# Mutating a minibinder against an AMMECR1 domain

A lone lysine sits on a helix of this target site, beside strands bearing leucines, isoleucines and a phenylalanine. The target is an AMMECR1 domain-containing protein from Desulfovibrionaceae, and its partner is a 63-residue minibinder. All structures and binding effects here are computed and would need testing in the laboratory.

Target sequence: MKSFRLALSTEEKRFLGQLVQWAIRRTLAGEPVADGDVPRPPDGTLHAPLGAFVTLHRDGALRGCIGSIVGHEPLYLNVCRMARAAAFEDPRFSPVGAEEVDALHVEISVMGPVTPCPDPAHVEVGRHGLLIRRGGRTGLLLPQVAVEQGWDALTFLEHTCRKAGLEGGCWRVAGTELYWFEALVFTPPR

Starting binder: MDFTLDELIDLAFDFREQMGPDDLVVYVDLPENEDGDNARYLVEVEYDPDTGEERAEVRRVRR

Backbone model:
Amino acid sequence: MKSFRLALSTEEKRFLGQLVQWAIRRTLAGEPVADGDVPRPPDGTLHAPLGAFVTLHRDGALRGCIGSIVGHEPLYLNVCRMARAAAFEDPRFSPVGAEEVDALHVEISVMGPVTPCPDPAHVEVGRHGLLIRRGGRTGLLLPQVAVEQGWDALTFLEHTCRKAGLEGGCWRVAGTELYWFEALVFTPPR
Amino acid sequence: MDFTLDELIDLAFDFREQMGPDDLVVYVDLPENEDGDNARYLVEVEYDPDTGEERAEVRRVRR
């Protein structure tokens, strides 16, 4: 069975970057940002209900970062909300001022759908993140963790069990739910 | 796939640890129910490297 592949075109990435800038500037101008006001992208992945983070840096330092892990609305609307949240509602920082907007560096993270993994043998290190759930215990490891640690797929599964507070081999035990997902992180092109 | 608020808070702790900062802020949106009420929470998760303790602060916010 072919697994889902999360991918955004250069144009889709550019659209999201422009949308982040639009959302911040429109809010600073005191103008409404209802769903109907948001620029609509062409049909495609930007309409899928995906989680997202918007990360803002200034002068090499974190300026704001807010996201949602699971998307319940079209990705482009979610990114618009997360851009405003990162700029104005991150409790760690003061709201972004108009004078600093041109100095912001934007990074966008997109979380692919979290779906049941039909076969743990299909887990690909460097592509999949893992989520294990059993009886109120959960554990999640991002795709890059396995790469950074030099783990193979079996080791990745074992550590995800530990992350959930479960025993080794936990995905083989009845009642354990194994999920997988993909993630993209990018700096929008100009 | 549906997550409870408690599950989403636990996932926020996992994200914080793996992204690297001592604290992370996420919005958690629960789906609109048949009664039309939406719930959005701002979840701030923190890790104290001196004690090893984790803490979450949760506030309901308007969408």
């Amino acid at each position: 069975m072919k697994s889902f592949r999360l991918a955004l075109s250069t144009e889709e990435k550019r659209f999201l970057g422009q949308l982040v800038q639009w959302a911040i500037r429109r809010t600073l101008a005191g103008e409404p940002v209802a769903d109907g006001d948001v620029p609509r992208p062409p049909d495609g992945t930007l309409h899928a209900p995906l989680g997202a983070f918007v990360t803002l840096h200034r002068d090499g330092a974190l300026r704001g970062c807010i996201g949602s892990i699971v998307g319940h609305e079209p990705l482009y609307l979610n990114v618009c909300r997360m851009a405003r949240a990162a700029a104005f509602e991150d409790p760690r920082f003061s709201p972004v001022g108009a004078e600093e907007v041109d100095a912001l560096h934007v990074e966008i993270s997109v979380m692919g759908p979290v779906t049941p993994c039909p076969d743990p043998a299909h887990v690909e290190v460097g592509r999949h993140g893992l989520l294990i759930r059993r009886g109120g215990r959960t554990g999640l490891l991002l795709p890059q963790v396995a790469v950074e640690q030099g783990w193979d797929a079996l080791t990745f599964l074992e550590h995800t069990c530990r992350k959930a507070g479960l025993e080794g081999g936990c995905w083989r035990v009845a009642g354990t739910e194994l999920y997988w997902f993909e993630a993209l992180v990018f700096t929008p092109p100009r | 796939m549906d997550f409870t608020l408690d599950e989403l808070i636990d996932l926020a702790f996992d994200f914080r640890e793996q992204m690297g900062p001592d604290d992370l802020v996420v919005y958690v949106d629960l789906p609109e129910n048949e009664d039309g009420d939406n719930a959005r929470y701002l979840v701030e998760v923190e890790y104290d490297p001196d004690t090893g303790e984790e803490r979450a602060e949760v506030r309901r916010v308007r969408r």

Every mutation is in the binder. Each variant is built on, and compared with, the best design so far, called the parent sequence.

## 1. F3L

Binder F3, in the opening loop, rests against target V70 and L131. What does a leucine do here?

Prediction: The variant ranks about level, and the parent sequence stays. L3 touches target R133 instead, while binder M1 picks up L131, which may compensate for the missing ring.

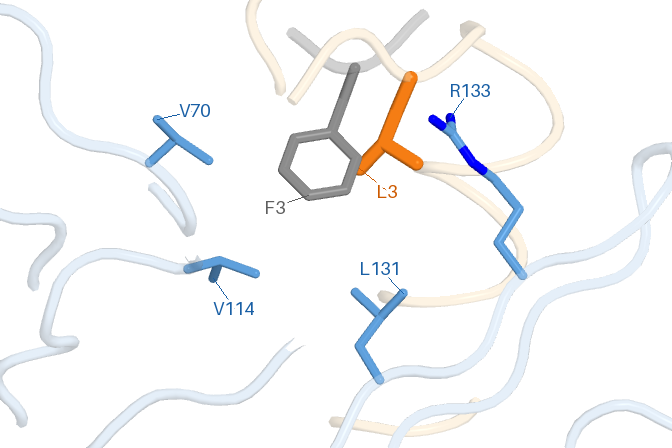
F3L near target V70, V114, L131 and R133, with the old side chain gray, the new one orange and target residues blue. Here and below, any dashes link polar atoms that lie close in one sampled model; a bond that most other predictions lack is treated as absent in the text.

## 2. Q18D

Binder Q18, in the first helix, touches target L141, L142 and V145 and hydrogen-bonds to the backbone of L140 and L142. How does aspartate compare?

Prediction: The modelled interface improves, and Q18D joins the parent sequence. D18 gives up the L140 bond, keeps the other contacts and forms a salt bridge with target K163. Either its shorter reach or its charge could be responsible.

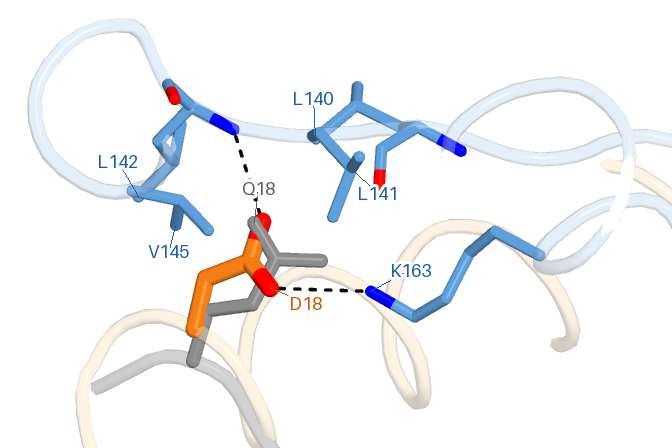
Q18D with target L140, L141, L142, V145 and K163.

## 3. D14Y

On the same helix, binder D14 lies against target G139, L140 and K163, hydrogen-bonding to the L140 backbone. What follows from a tyrosine?

Prediction: This is expected to be a much weaker binder and is dropped. Y14 keeps those neighbors, but its hydrogen bond moves to the target T138 backbone. Losing that L140 bond and a negative charge near K163 probably costs more than the ring adds.

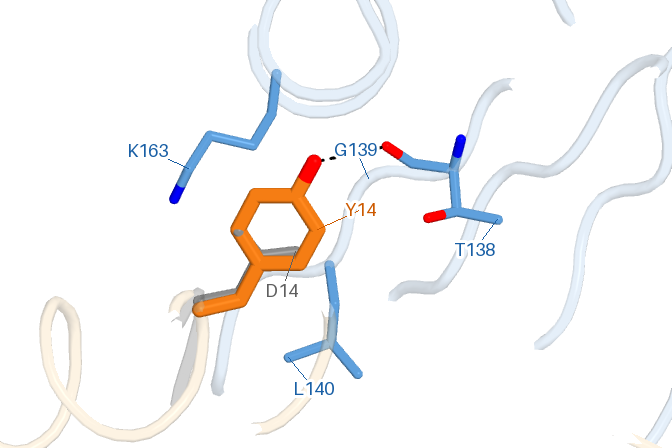
D14Y with target T138, G139, L140 and K163.

## 4. L24R

Binder L24, in the first strand, only grazes target F53 and R92. What is the effect of arginine?

Prediction: The variant ranks far lower and is discarded. R24 makes just glancing contact with R92, and binder D23 loses its salt bridge to that residue. Repulsion between the arginines is a plausible cause.

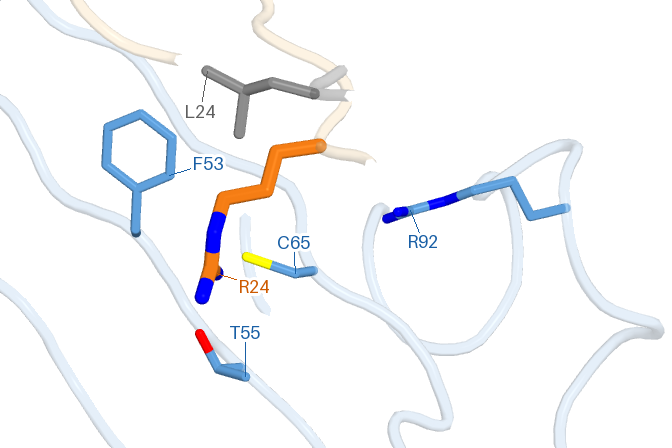
L24R with target F53, T55, C65 and R92.

## 5. V25I

Next along the strand, binder V25 nestles against target I66, P91 and R92. What does an extra methylene group do?

Prediction: The predicted effect is negative, so valine stays. I25 has the same partners, but the salt bridge from binder D23 to R92 disappears. The space may be too snug for a larger side chain.

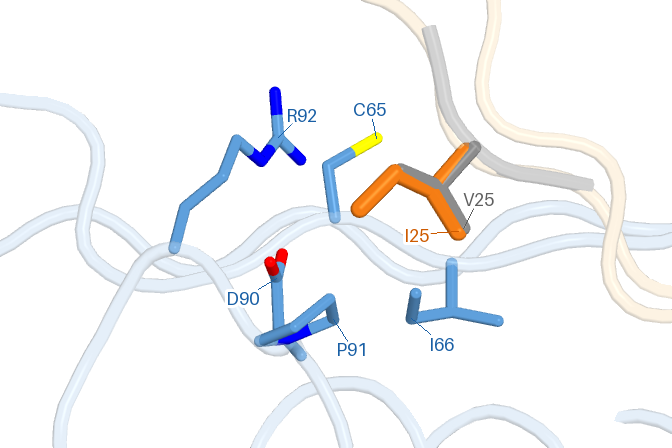
V25I with target C65, I66, D90, P91 and R92.

## 6. F15E+V26M

Binder F15, on the helix, contacts target F53, I69, M111 and L142, while V26, on the strand, also meets F53. How does this pair of mutations fare?

Prediction: The modelled interface deteriorates sharply, and neither is kept. The binder shifts, with E15 trading its hydrophobic partners for a hydrogen bond to target S109 and M26 still touching F53. A charge facing a nonpolar patch is a likely problem, though the mutations are not separated.

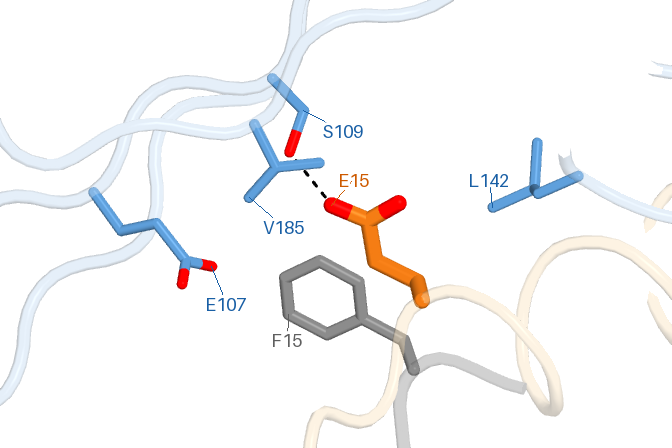
F15E with target E107, S109, L142 and V185, the old binder overlaid on the new pose.

## 7. D23E

Binder D23, in the first strand, forms a salt bridge with target R92. What happens with a longer acid?

Prediction: The predicted effect is neutral, leaving the parent sequence unchanged. E23 hardly reaches R92. The bridge therefore seems dispensable, and its loss alone is unlikely to explain the L24R and V25I results.

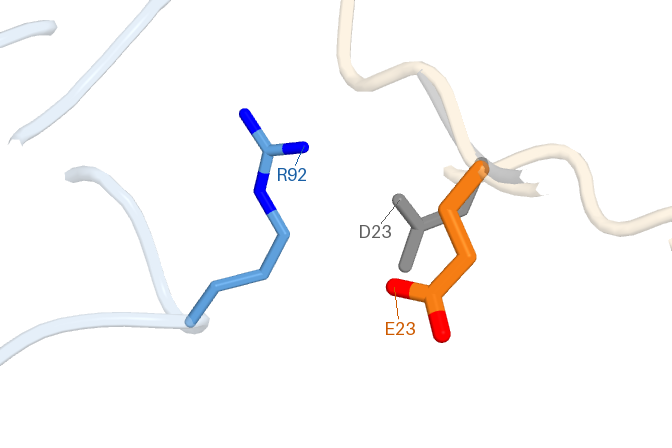
D23E with target R92.

## 8. D18E

Binder D18 touches target L141, L142 and V145, bonds to the L142 backbone and pairs with K163. How does glutamate do here?

Prediction: It is far inferior by the score, and D18 stays. E18 retains the salt bridge but loses the backbone hydrogen bond and the L141 contact. Fit against the backbone appears to matter more than charge.

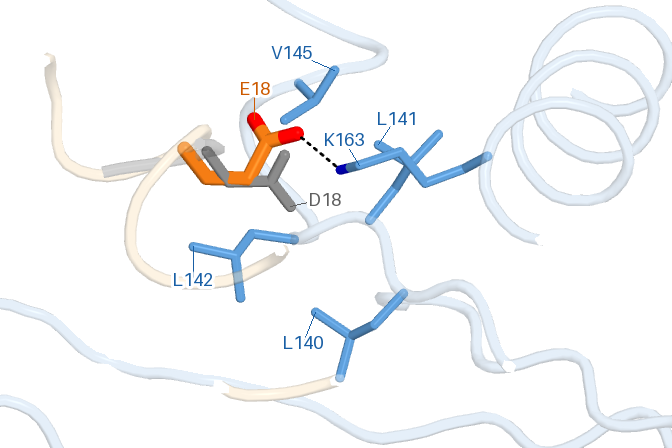
D18E with target L140, L141, L142, V145 and K163.

## 9. M1I+D14A

Binder M1 lies on target V114 and Y179, and D14 bonds to the target L140 backbone beside G139 and K163. What do isoleucine and alanine bring?

Prediction: The pair ranks much lower and is set aside. I1 adds a contact with target R133, while A14 touches only L142, and binder E17 loses its salt bridge to K163. Removing the aspartate is the likelier cause, given D14Y, but it is not isolated.

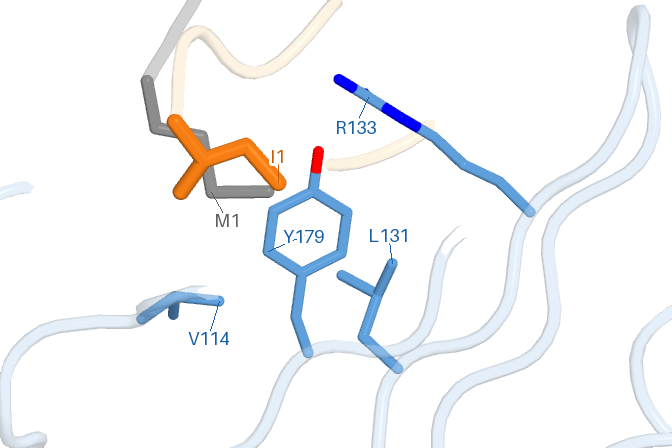
M1I with target V114, L131, R133 and Y179.

## 10. E7S

Early in the helix, binder E7 forms a salt bridge with target R133 and leans on T138. What changes with serine?

Prediction: The modelled interface is about as good, and the parent sequence keeps E7. S7 merely brushes T138, while binder M1 gains contacts with target L131 and R133. This bridge may contribute little, or M1 may offset its loss.

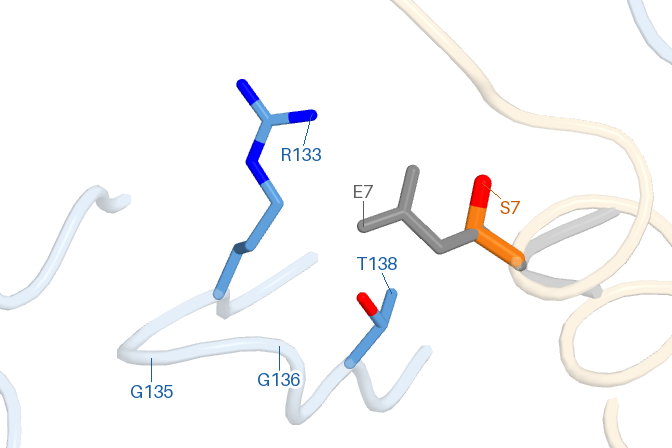
E7S with target R133, G135, G136 and T138.

## 11. D18S

Binder D18 combines a bond to the target L142 backbone, a salt bridge to K163 and nonpolar contacts. How does serine compare?

Prediction: The two rank about equally, so D18 remains. S18 touches only L142 and preserves the backbone bond. Taken with glutamine and glutamate, this suggests that the position favors a short side chain able to make that bond, with charge optional.

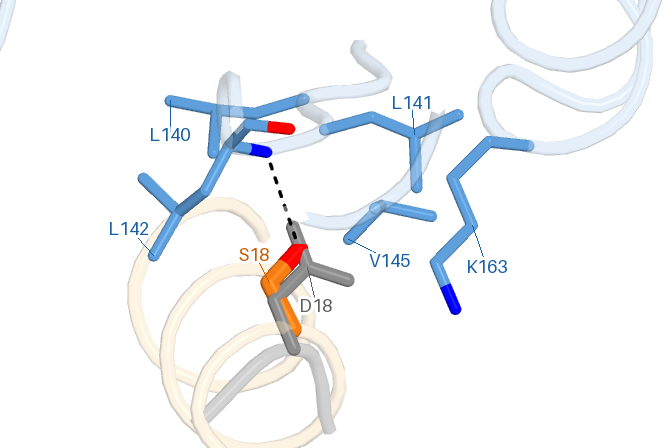
D18S with target L140, L141, L142, V145 and K163.

## 12. V25W

Binder V25 sits against target I66, P91 and R92. What is the result of placing tryptophan there?

Prediction: A much weaker binder is expected, and the mutation is dropped. W25 keeps those partners and adds a main-chain hydrogen bond with target G67, so the contacts do not explain the decline. As with isoleucine, crowding is a reasonable guess.

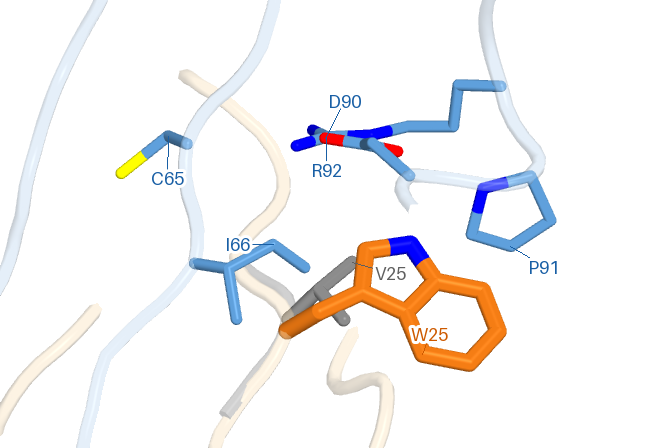
V25W with target C65, I66, D90, P91 and R92.

## 13. D2S+E17W

Binder D2 hydrogen-bonds through its backbone to target R133, and E17, on the helix, forms a salt bridge with target K163. How do these mutations fare together?

Prediction: Their predicted effect is strongly negative, and neither is retained. S2 keeps its bond, whereas W17 scarcely meets K163, and the bridge from binder D23 to target R92 is also lost. Suspicion falls on replacing the acid at 17, although D2S could contribute.

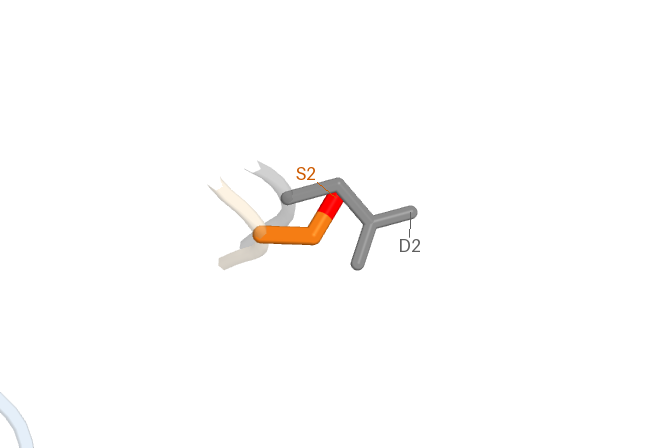
D2S, with no target residue near enough to be drawn.

## 14. D10N+Y27I

Binder D10, on the helix, only skims target G136 and T138. Y27, on the strand, touches target I66, M82 and A85, hydrogen-bonds to E89 and pairs backbones with G67. What do these two mutations do?

Prediction: The variant is superior by the score and becomes the parent sequence. N10 hydrogen-bonds to both the side chain and backbone of T138. I27 gives up A85 and E89 but keeps I66, M82 and G67. The new bonds may help, as may isoleucine's preference for strands, but the credit cannot be divided.

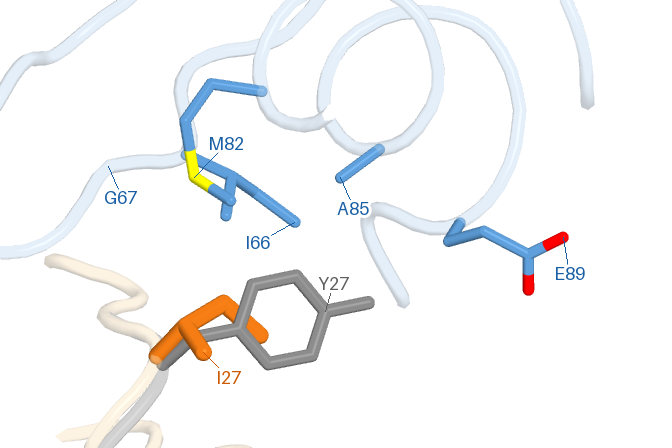
Y27I with target I66, G67, M82, A85 and E89.

## 15. D14N

Binder D14 touches target L140 and K163 and bonds to the L140 backbone. What happens when the acid becomes an amide?

Prediction: The modelled interface deteriorates greatly, so D14 stays. N14 preserves those contacts and adds target G139. Since the shape hardly changes, the negative charge near K163 is probably what matters, consistent with the tyrosine and alanine variants.

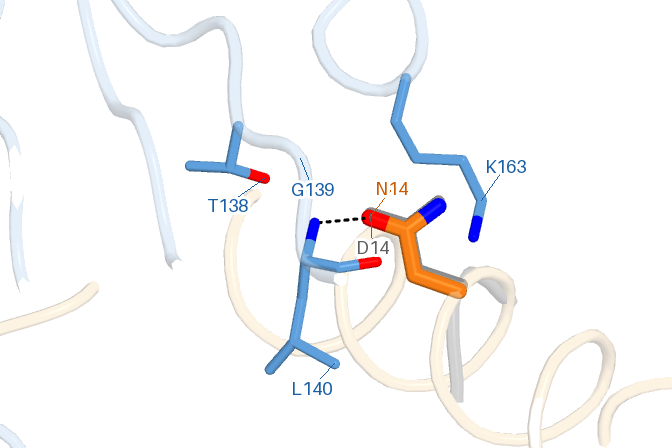
D14N with target T138, G139, L140 and K163.

## 16. F15V

Binder F15 contacts target F53, I69, M111 and L142. What is the effect of valine?

Prediction: This is expected to be a stronger binder, and F15V enters the parent sequence. V15 touches just I69 and L140 of the target. A smaller side chain may let the helix settle more comfortably while staying nonpolar, unlike the earlier glutamate.

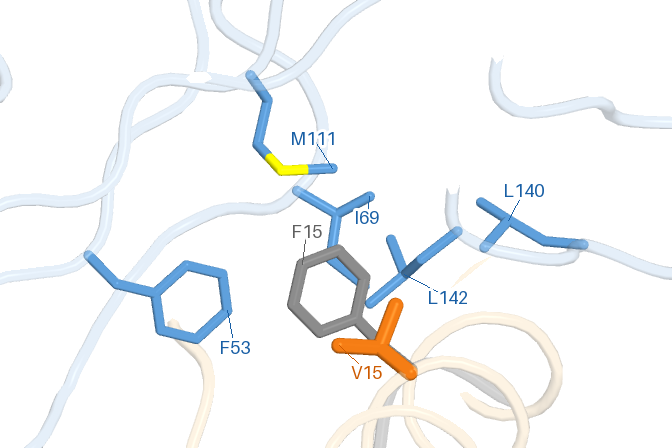
F15V with target F53, I69, M111, L140 and L142.

## 17. D23Y+L42I

Binder D23 forms a salt bridge with target R92, and L42, in the second strand, rests on target P91. How do tyrosine and isoleucine compare?

Prediction: The variant ranks far lower and is not adopted. Y23 reaches target F53 and C65 and hydrogen-bonds to E107, while I42 has no lasting target contact. Binder L24 loses F53, and V25 loses R92. The ring may displace the strand, but either mutation could be responsible.

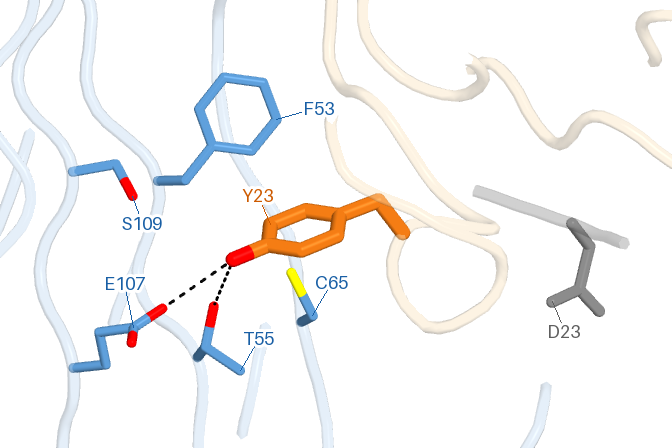
D23Y with target F53, T55, C65, E107 and S109, the old binder overlaid on the new pose.

## What the target wants

The best design carries D10N+F15V+Q18D+Y27I. It ranks far higher than the starting binder, and its interface is predicted with confidence.

Final binder: MDFTLDELINLAFDVREDMGPDDLVVIVDLPENEDGDNARYLVEVEYDPDTGEERAEVRRVRR

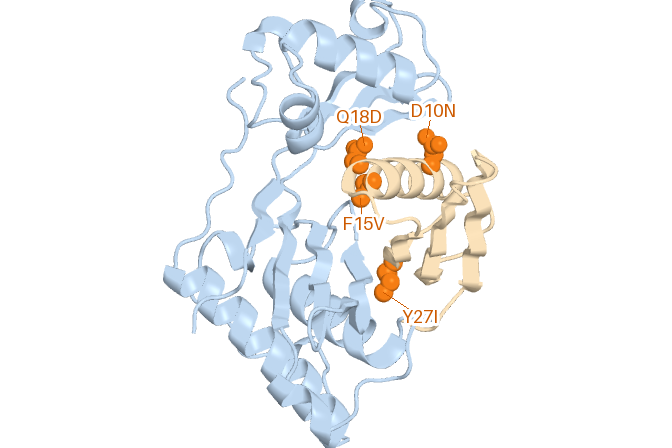
The final complex, with the target pale blue, the binder pale orange and side chains that differ from the start as orange spheres.

On the binder's helix, the predictions favor aspartate at 14, beside target L140 and K163, and a short hydrogen-bonding residue at 18, aspartate or serine, against the L142 backbone. Position 15 does best with a small nonpolar side chain facing target I69 and L140. Glutamate at 17, paired with K163, and asparagine at 10, bonded to target T138, also look useful, though both were changed only alongside another mutation.

On the binder's strand, the predictions favor leucine over arginine at 24 and a compact valine at 25, against target I66, P91 and R92. Isoleucine at 27, also introduced in a pair, preserves the backbone pairing with target G67. Binder positions 3, 7 and 23 tolerate the single mutations tried.

The predictions argue against removing the charge at 14, lengthening the acid at 18, placing a positive charge at 24 or adding bulk at 25. At this site, they reward a well-fitting side chain more than additional contacts.